The target was an AAA ATPase from an unclassified Synechococcus, possibly a single domain of the protein: MLIGPPGSGKSTLAATLAESLRAPVVSSDNLRQELWGDAGIQGPWSELEPRLHGAIDNALAAAGTVIMDATHAQLSWRQRLMQRHQEARRVQWIGWWLQTPLHQCLAWNRSRHRHVPEPIIRAMHKRLTTPPDQPDPSEGFTSLIRLNPCGACLNKQVNRALQIIHSHEER

The starting design was a three-helix minibinder of 63 residues: MSLQERVFELYDEMMEQEPNSEEIDEYKDEAFDMLEEYADENPDFSDYEEDKDFIIKLFRLVF

Folding the sequences together gives this model.
């Protein structure tokens, strides 16, 4: 599960994790593109949500691991996602929390051809840095990984985190 | 209070209710109704497309 506001670097992290784990990425933007021909179209949630869960189920069946690329700014949504897939399979949830500073989220958003309105980015960043929506290991994560793309190389941060996770699984 | 601020309040109310996907679509439709009512009441309203885009992008961040 990737966690971060718009402009936090989630797409770069998703690509890095997909390569390192040889795992598929499920993204709501990709599903919108498939359903309605445009990743930017809002579309009905009643059509999107079943397709999202179907894509997760298919990815888990085919590859054993899936990367969830969405904002996940709301505690209730993170819990709904984990609960939906927990009973059918013994799924381990790893949270990948991008702690990108607000100013960098805004700057990266401005550099994209398709912009999210800045009030939305500010609101989602605030939710992710304050209770009750702030990510916490007690939510049901096996591990909650904190990353800062403005710090050390993202690939190095990811590889270090995967080494730590792997060492815990061997014990 | 601006239209965008009122739409954020509606979004926050929605998220506190832990809605299903059909209920989320109802809140989204209410947000668009608020935009249309505001536009009808303010014939010189120049921010219609900006506020429409705001609603679209906000309600894409439901998860």
């Amino acid at each position: 599960m990737l966690i971060g506001p718009p402009g936090s670097g989630k797409s770069t992290l998703a690509a890095t994790l997909a390569e390192s784990l040889r795992a598929p990425v499920v993204s709501s933007d990709n599903l919108r593109q498939e359903l309605w021909g445009d990743a930017g179209i809002q579309g009905p949630w009643s059509e999107l949500e079943p397709r999202l869960h179907g894509a997760i189920d298919n990815a888990l069946a085919a590859a054993g691991t899936v990367i969830m690329d969405a904002t996940h700014a709301q505690l209730s949504w993170r819990q709904r996602l984990m609960q939906r897939h927990q009973e059918a399979r013994r799924v381990q949830w790893i949270g990948w929390w991008l702690q990108t500073p607000l100013h960098q989220c805004l700057a990266w958003n401005r550099s994209r051809h398709r912009h999210v309105p800045e009030p939305i980015i500010r609101a989602m960043h605030k939710r992710l840095t304050t209770p009750p929506d702030q990510p916490d290991p007690s939510e049901g994560f096996t591990s909650l990984i904190r990353l800062n793309p403005c710090g050390a190389c993202l690939n190095k941060q990811v590889n270090r985190a995967l080494q730590i996770i792997h060492s815990h699984e061997e014990r | 209070m601006s239209l965008q601020e009122r739409v954020f309040e509606l979004y926050d109310e929605m998220m506190e209710q832990e809605p299903n996907s059909e209920e989320i679509d109802e809140y989204k439709d209410e947000a668009f109704d608020m935009l249309e009512e505001y536009a009808d009441e303010n014939p010189d309203f120049s921010d219609y497309e900006e506020d429409k885009d705001f609603i679209i992008k906000l309600f894409r961040l439901v998860f």

The target site included a hydrophobic region around Trp45, Leu52 and Trp77, a second spanning Pro117 to Met124, and a glycine-rich loop from Ala39 to Pro44. Charged residues included Asp29, Arg32, Arg114 and Arg127. All structures and binding changes described here were computed, not measured.

## Trial 1

Against the starting sequence, the D25I/K28Q/L58M/R60W variant was predicted to lose heavily on affinity. No reliable binding mode emerged. Binder Asp25 had hydrogen-bonded to target Trp45 and Ser46, and binder Arg60 had formed a salt bridge with target Asp29. Hydrophobic replacements could reproduce neither interaction, a plausible cause, although no substitution was isolated.

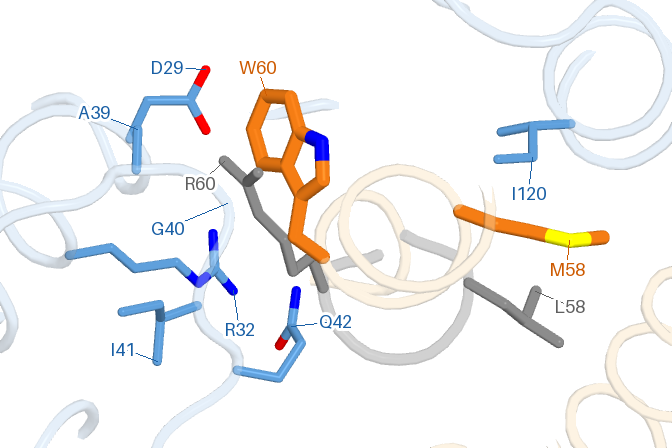
R60W and L58M near target Asp29, Arg32, Gln42 and Ile120, with old side chains gray, new ones orange and target residues blue. Here and below, any dashes link polar atoms that lie close in one sampled model; the text counts only contacts that most of the models share.

## Trial 2

Upon D12S, the complex was predicted to form less readily. Asp12, in binder helix 1, had formed a salt bridge with target Arg127. The variant could not be placed reliably, probably because neutral serine cannot supply that charge pairing.

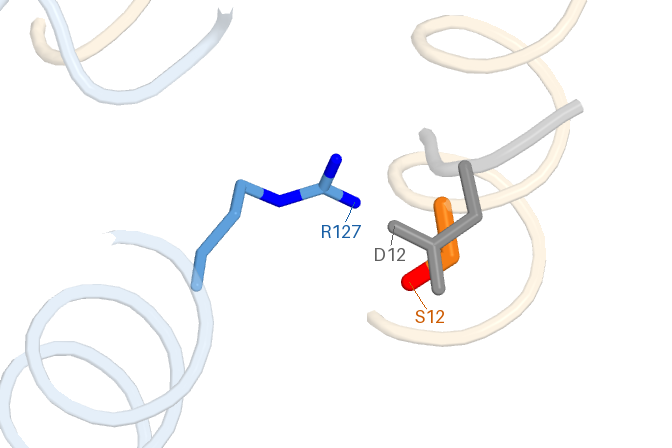
D12S beside target Arg127.

## Trial 3

The computed effect of F8L/F63L on binding was an improvement, and the variant became the parent sequence. At the binder's C-terminus, Leu63 retained phenylalanine's contacts with target Trp45, Leu52 and Trp77, reached Ala70, and formed a backbone hydrogen bond with His72. Binder Leu8 only grazed the target helix where Phe8 had packed, so a better terminal fit was the likelier explanation.

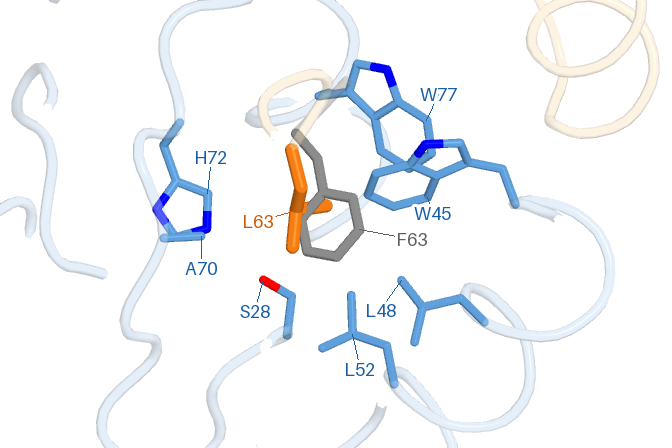
F63L among target Trp45, Leu52, Ala70, His72 and Trp77.

## Trial 4

Against the parent sequence, L8M/Y11S/L63A lost substantially on predicted affinity and had no dependable docked structure. Binder Tyr11 had rested on target Met124, while Leu63 had filled the space by target Trp45 and Trp77. Shortening both probably removed too much buried surface. Binder Leu8 had been peripheral.

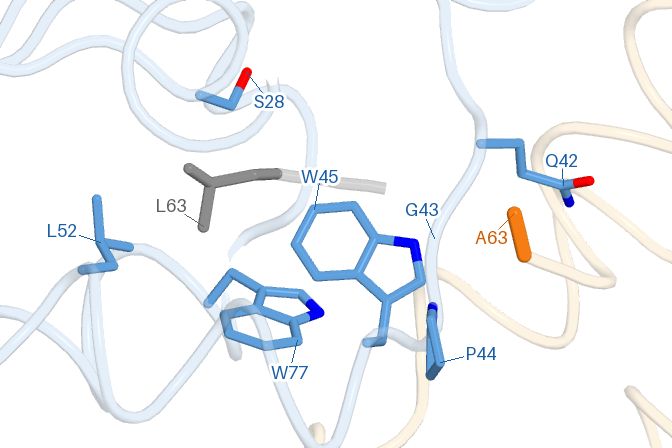
L63A, overlaid on the parent's pose, near target Trp45, Leu52 and Trp77.

## Trial 5

Upon N20A/D25E/I56L, the modelled complex formed less readily. Binder Glu25 kept aspartate's hydrogen bond to the target Trp45 backbone but lost the bonds to Ser46, and binder Lys28 disengaged from target Gln42 and Gly43. Contacts at binder positions 20 and 56 were unchanged, suggesting that glutamate was too long despite its conserved charge.

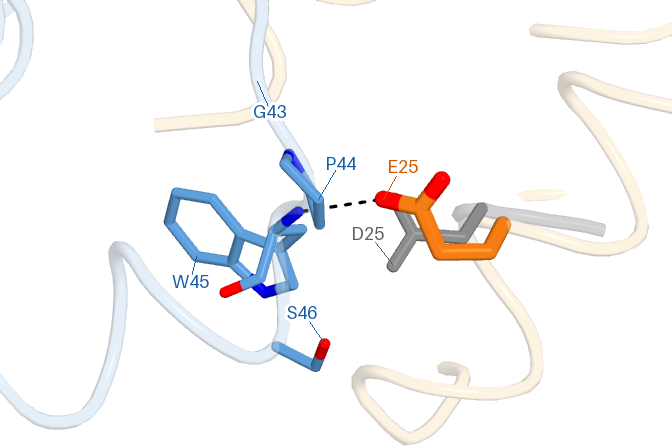
D25E beside target Pro44, Trp45 and Ser46.

## Trial 6

The predicted effect of I56R/K57V/L61M, all in binder helix 3, was stronger binding, and all were retained. Val57 gave up lysine's hydrogen bond to target His115 but extended its packing from Pro117 to Val116 and Ile120. Met61 reached beyond target Pro6 to Thr71, Ile120 and Met124, and Arg56 traded packing on target Gln42 for a hydrogen bond to Gly40. Broader hydrophobic coverage may have produced the gain.

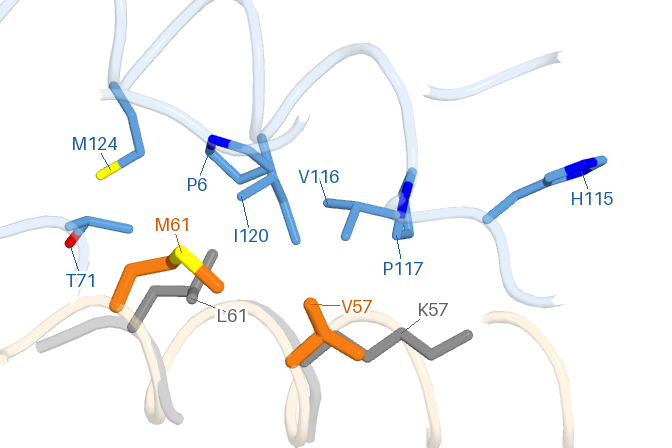
L61M and K57V near target Pro6, Thr71, Val116, Pro117, Ile120 and Met124.

## Trial 7

Relative to the parent sequence, D12N/S21N/D25I was expected to lose heavily on affinity. Its placement was uncertain. The substitutions removed the charge facing target Arg127, enlarged a serine bonded to target Glu49, and eliminated the carboxylate bonded to target Trp45 and Ser46. Any of these could have contributed.

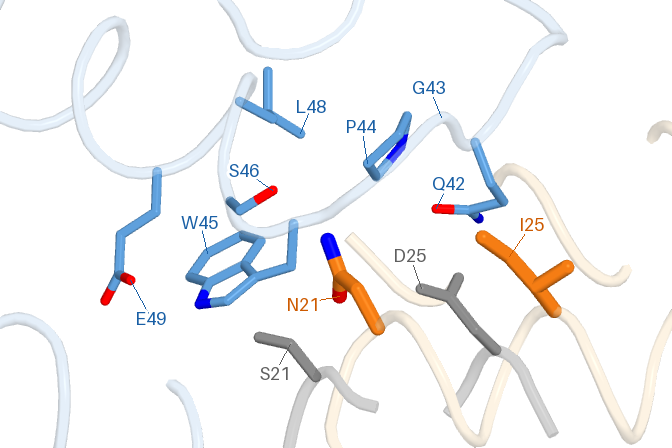
D25I and S21N near target Trp45, Ser46 and Glu49.

## Trial 8

Upon L8N/D12S/F59Q/R60W, the complex was predicted to form far less readily, again without a reliable structure. Binder Leu8 and Phe59 had made only marginal contacts. D12S had already been unfavorable alone, and replacing binder Arg60, which had bonded to the target Ala39 backbone, may have compounded the loss.

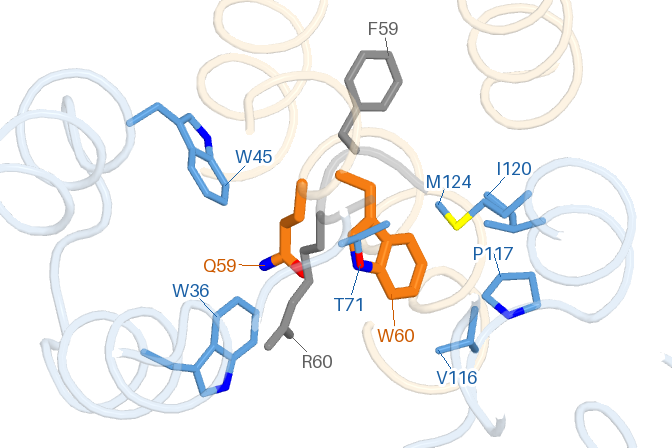
R60W and F59Q with target Trp36, Trp45, Thr71 and Ile120.

## Trial 9

The modelled effect of K28Q/Y38W/D53Y/M61Q on binding was an improvement, making this the parent sequence. Binder Asp53 had lacked stable target contacts, whereas Tyr53 packed against target Arg114 and Pro117 and hydrogen-bonded to Arg114 and the His115 backbone. Binder Gln28 added a hydrogen bond to target Gln42. Binder Gln61 lost target Pro6 but bonded to Thr71, and position 38 remained outside the interface. The tyrosine was a plausible contributor, but was not tested alone.

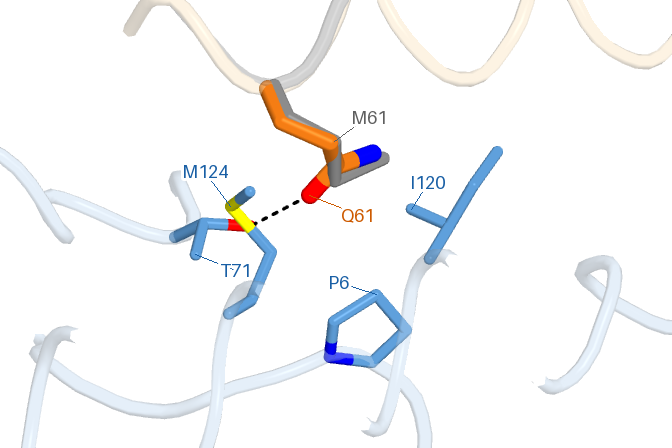
M61Q among target Pro6, Thr71, Ile120 and Met124.

## Trial 10

Against the parent sequence, Q61L/L63F lost markedly on computed affinity. Both substitutions restored starting residues. Binder Leu61 lost the hydrogen bond to target Thr71 and made only light contacts. Binder Phe63 still packed between the target tryptophans but lost Ala70 and the His72 backbone bond, suggesting that the ring kept the terminus from seating closely.

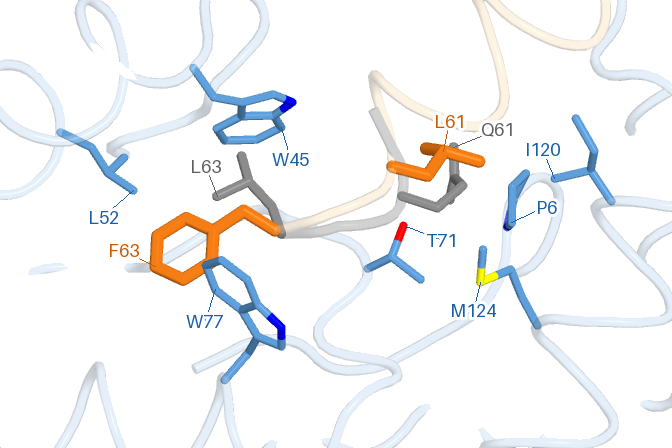
L63F and Q61L near target Trp45, Leu52, Thr71, Trp77 and Met124.

## Trial 11

Upon Q4V/E22L/L58W, the modelled complex formed much less readily. Each new side chain gained packing: Val4 on target Pro119, Ile120 and Ala123, Leu22 on Ser46, and Trp58 on Pro117. However, the binder shifted, and its Tyr11 lost target Gln74 and Met124. The bulky tryptophan may have forced this displacement.

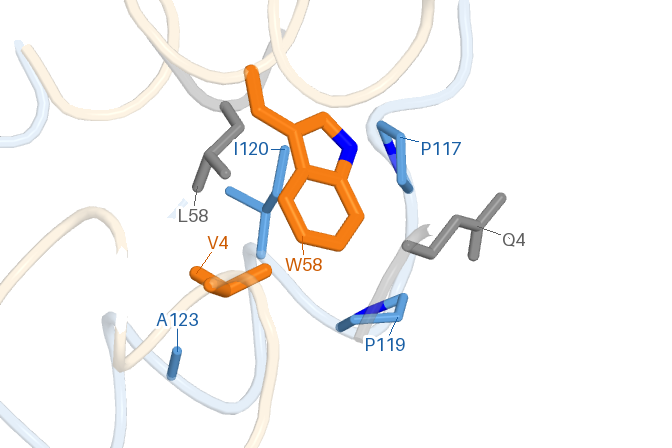
L58W and Q4V against target Pro117, Pro119, Ile120 and Ala123.

## Trial 12

The predicted effect of E18D on binding was a large reduction. Glu18, in a binder loop, had packed against target Ser76, which the shorter aspartate scarcely reached. Binder Tyr11 and Arg60 also lost interactions, but the contacts did not readily explain so large an effect.

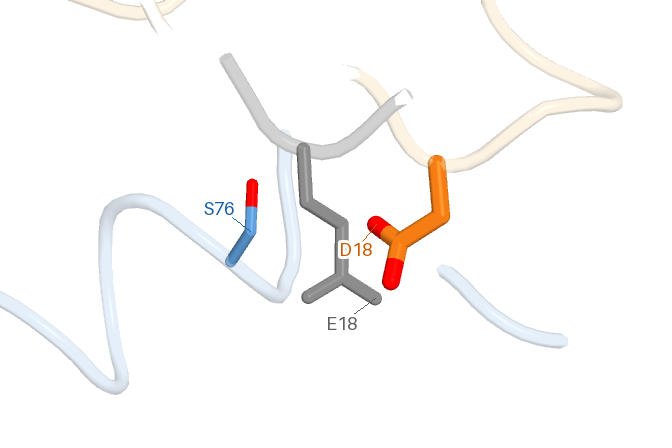
E18D beside target Ser76.

## Trial 13

Compared with the parent sequence, N20Q/F54I was predicted to lose heavily on affinity. Binder Phe54 had covered target Pro117, Pro119 and Ile120, whereas Ile54 reached only Pro117. Binder position 20 remained marginal, so loss of the broad aromatic face was the likelier cause.

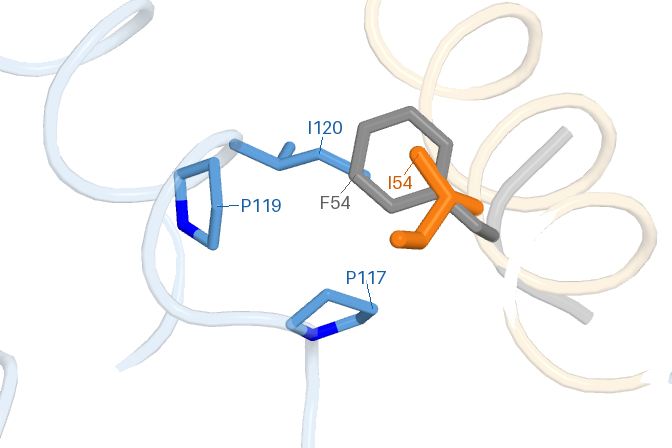
F54I against target Pro117, Pro119 and Ile120.

## Trial 14

Upon Q17L, the complex was expected to form about as readily as before, and the substitution was not kept. Neither side chain, at the end of binder helix 1, made sustained contact with the target.

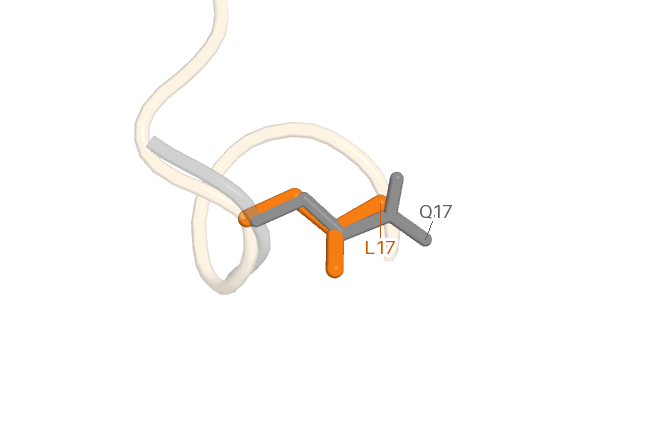
Q17L, with no target residue close enough to be drawn.

## Trial 15

The computed effect of V7A/E16A/Q61M on binding was roughly neutral, leaving the parent sequence unchanged. Binder positions 7 and 16 lay outside the interface. Binder Met61 kept target Ile120 and Met124, regained Pro6 and bonded to Thr71 through the backbone, suggesting that either long, unbranched side chain suited this position.

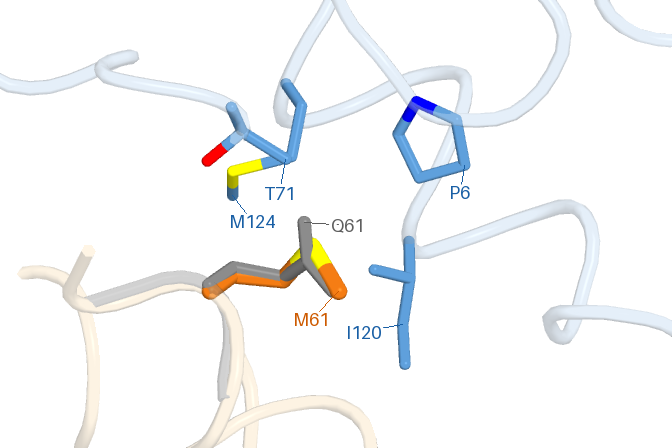
Q61M among target Pro6, Thr71, Ile120 and Met124.

## Trial 16

Against the parent sequence, I24V won on predicted affinity and was retained. In binder helix 2, Ile24 had contacted only target Trp45, whereas Val24 also reached Trp77. Binder Pro19 and Val62 engaged that tryptophan too, although Leu63 lost it, and Ser21 regained its hydrogen bond to target Glu49. The smaller side chain probably let the helix settle closer.

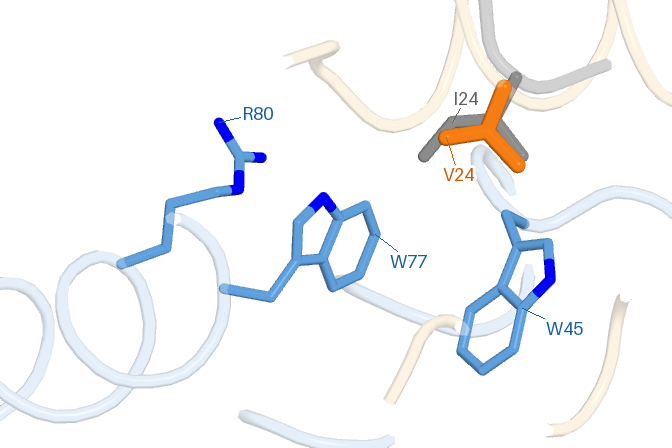
I24V near target Trp45, Trp77 and Arg80.

## Final design and target preferences

The I24V variant was the best overall, with a confidently modelled interface and predicted binding far stronger than that of the starting design: MSLQERVLELYDEMMEQEPNSEEVDEYQDEAFDMLEEWADENPDFSDYEEDKYFIRVLFRQVL

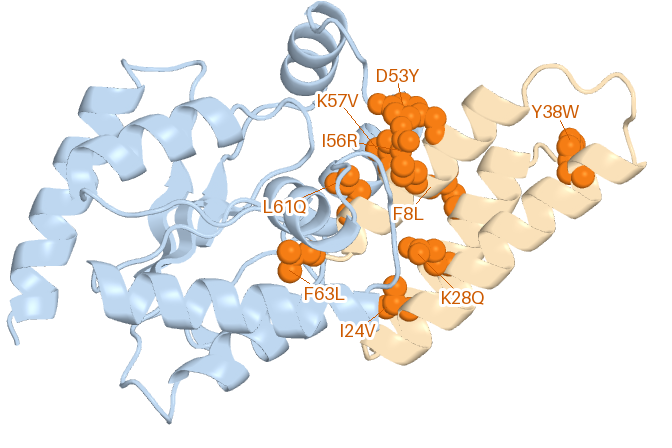
The final complex, with the target pale blue, the binder pale orange and side chains that differ from the start as orange spheres.

The predictions favored compact aliphatic residues around target Trp45 and Trp77, namely binder Val24 and Leu63, alongside the unvaried Val62. The target's Arg114 to Met124 segment suited aromatic Tyr53 and Phe54, aliphatic Val57 and Leu58, and glutamine or methionine at binder position 61. Binder Tyr11 completed this surface, although support for many of these residues came only from combined substitutions.

The favored polar partners were binder Asp12 for target Arg127, Glu18 for Ser76, Ser21 for Glu49, Asp25 for Trp45 and Ser46, Gln28 for Gln42 and Gly43, and Arg60 for Asp29 and the glycine-rich loop. The predictions argued against removing these charges, shortening Glu18, lengthening Asp25, reducing the aromatic side chains at 11 and 54, or introducing bulky rings at 58 and 63.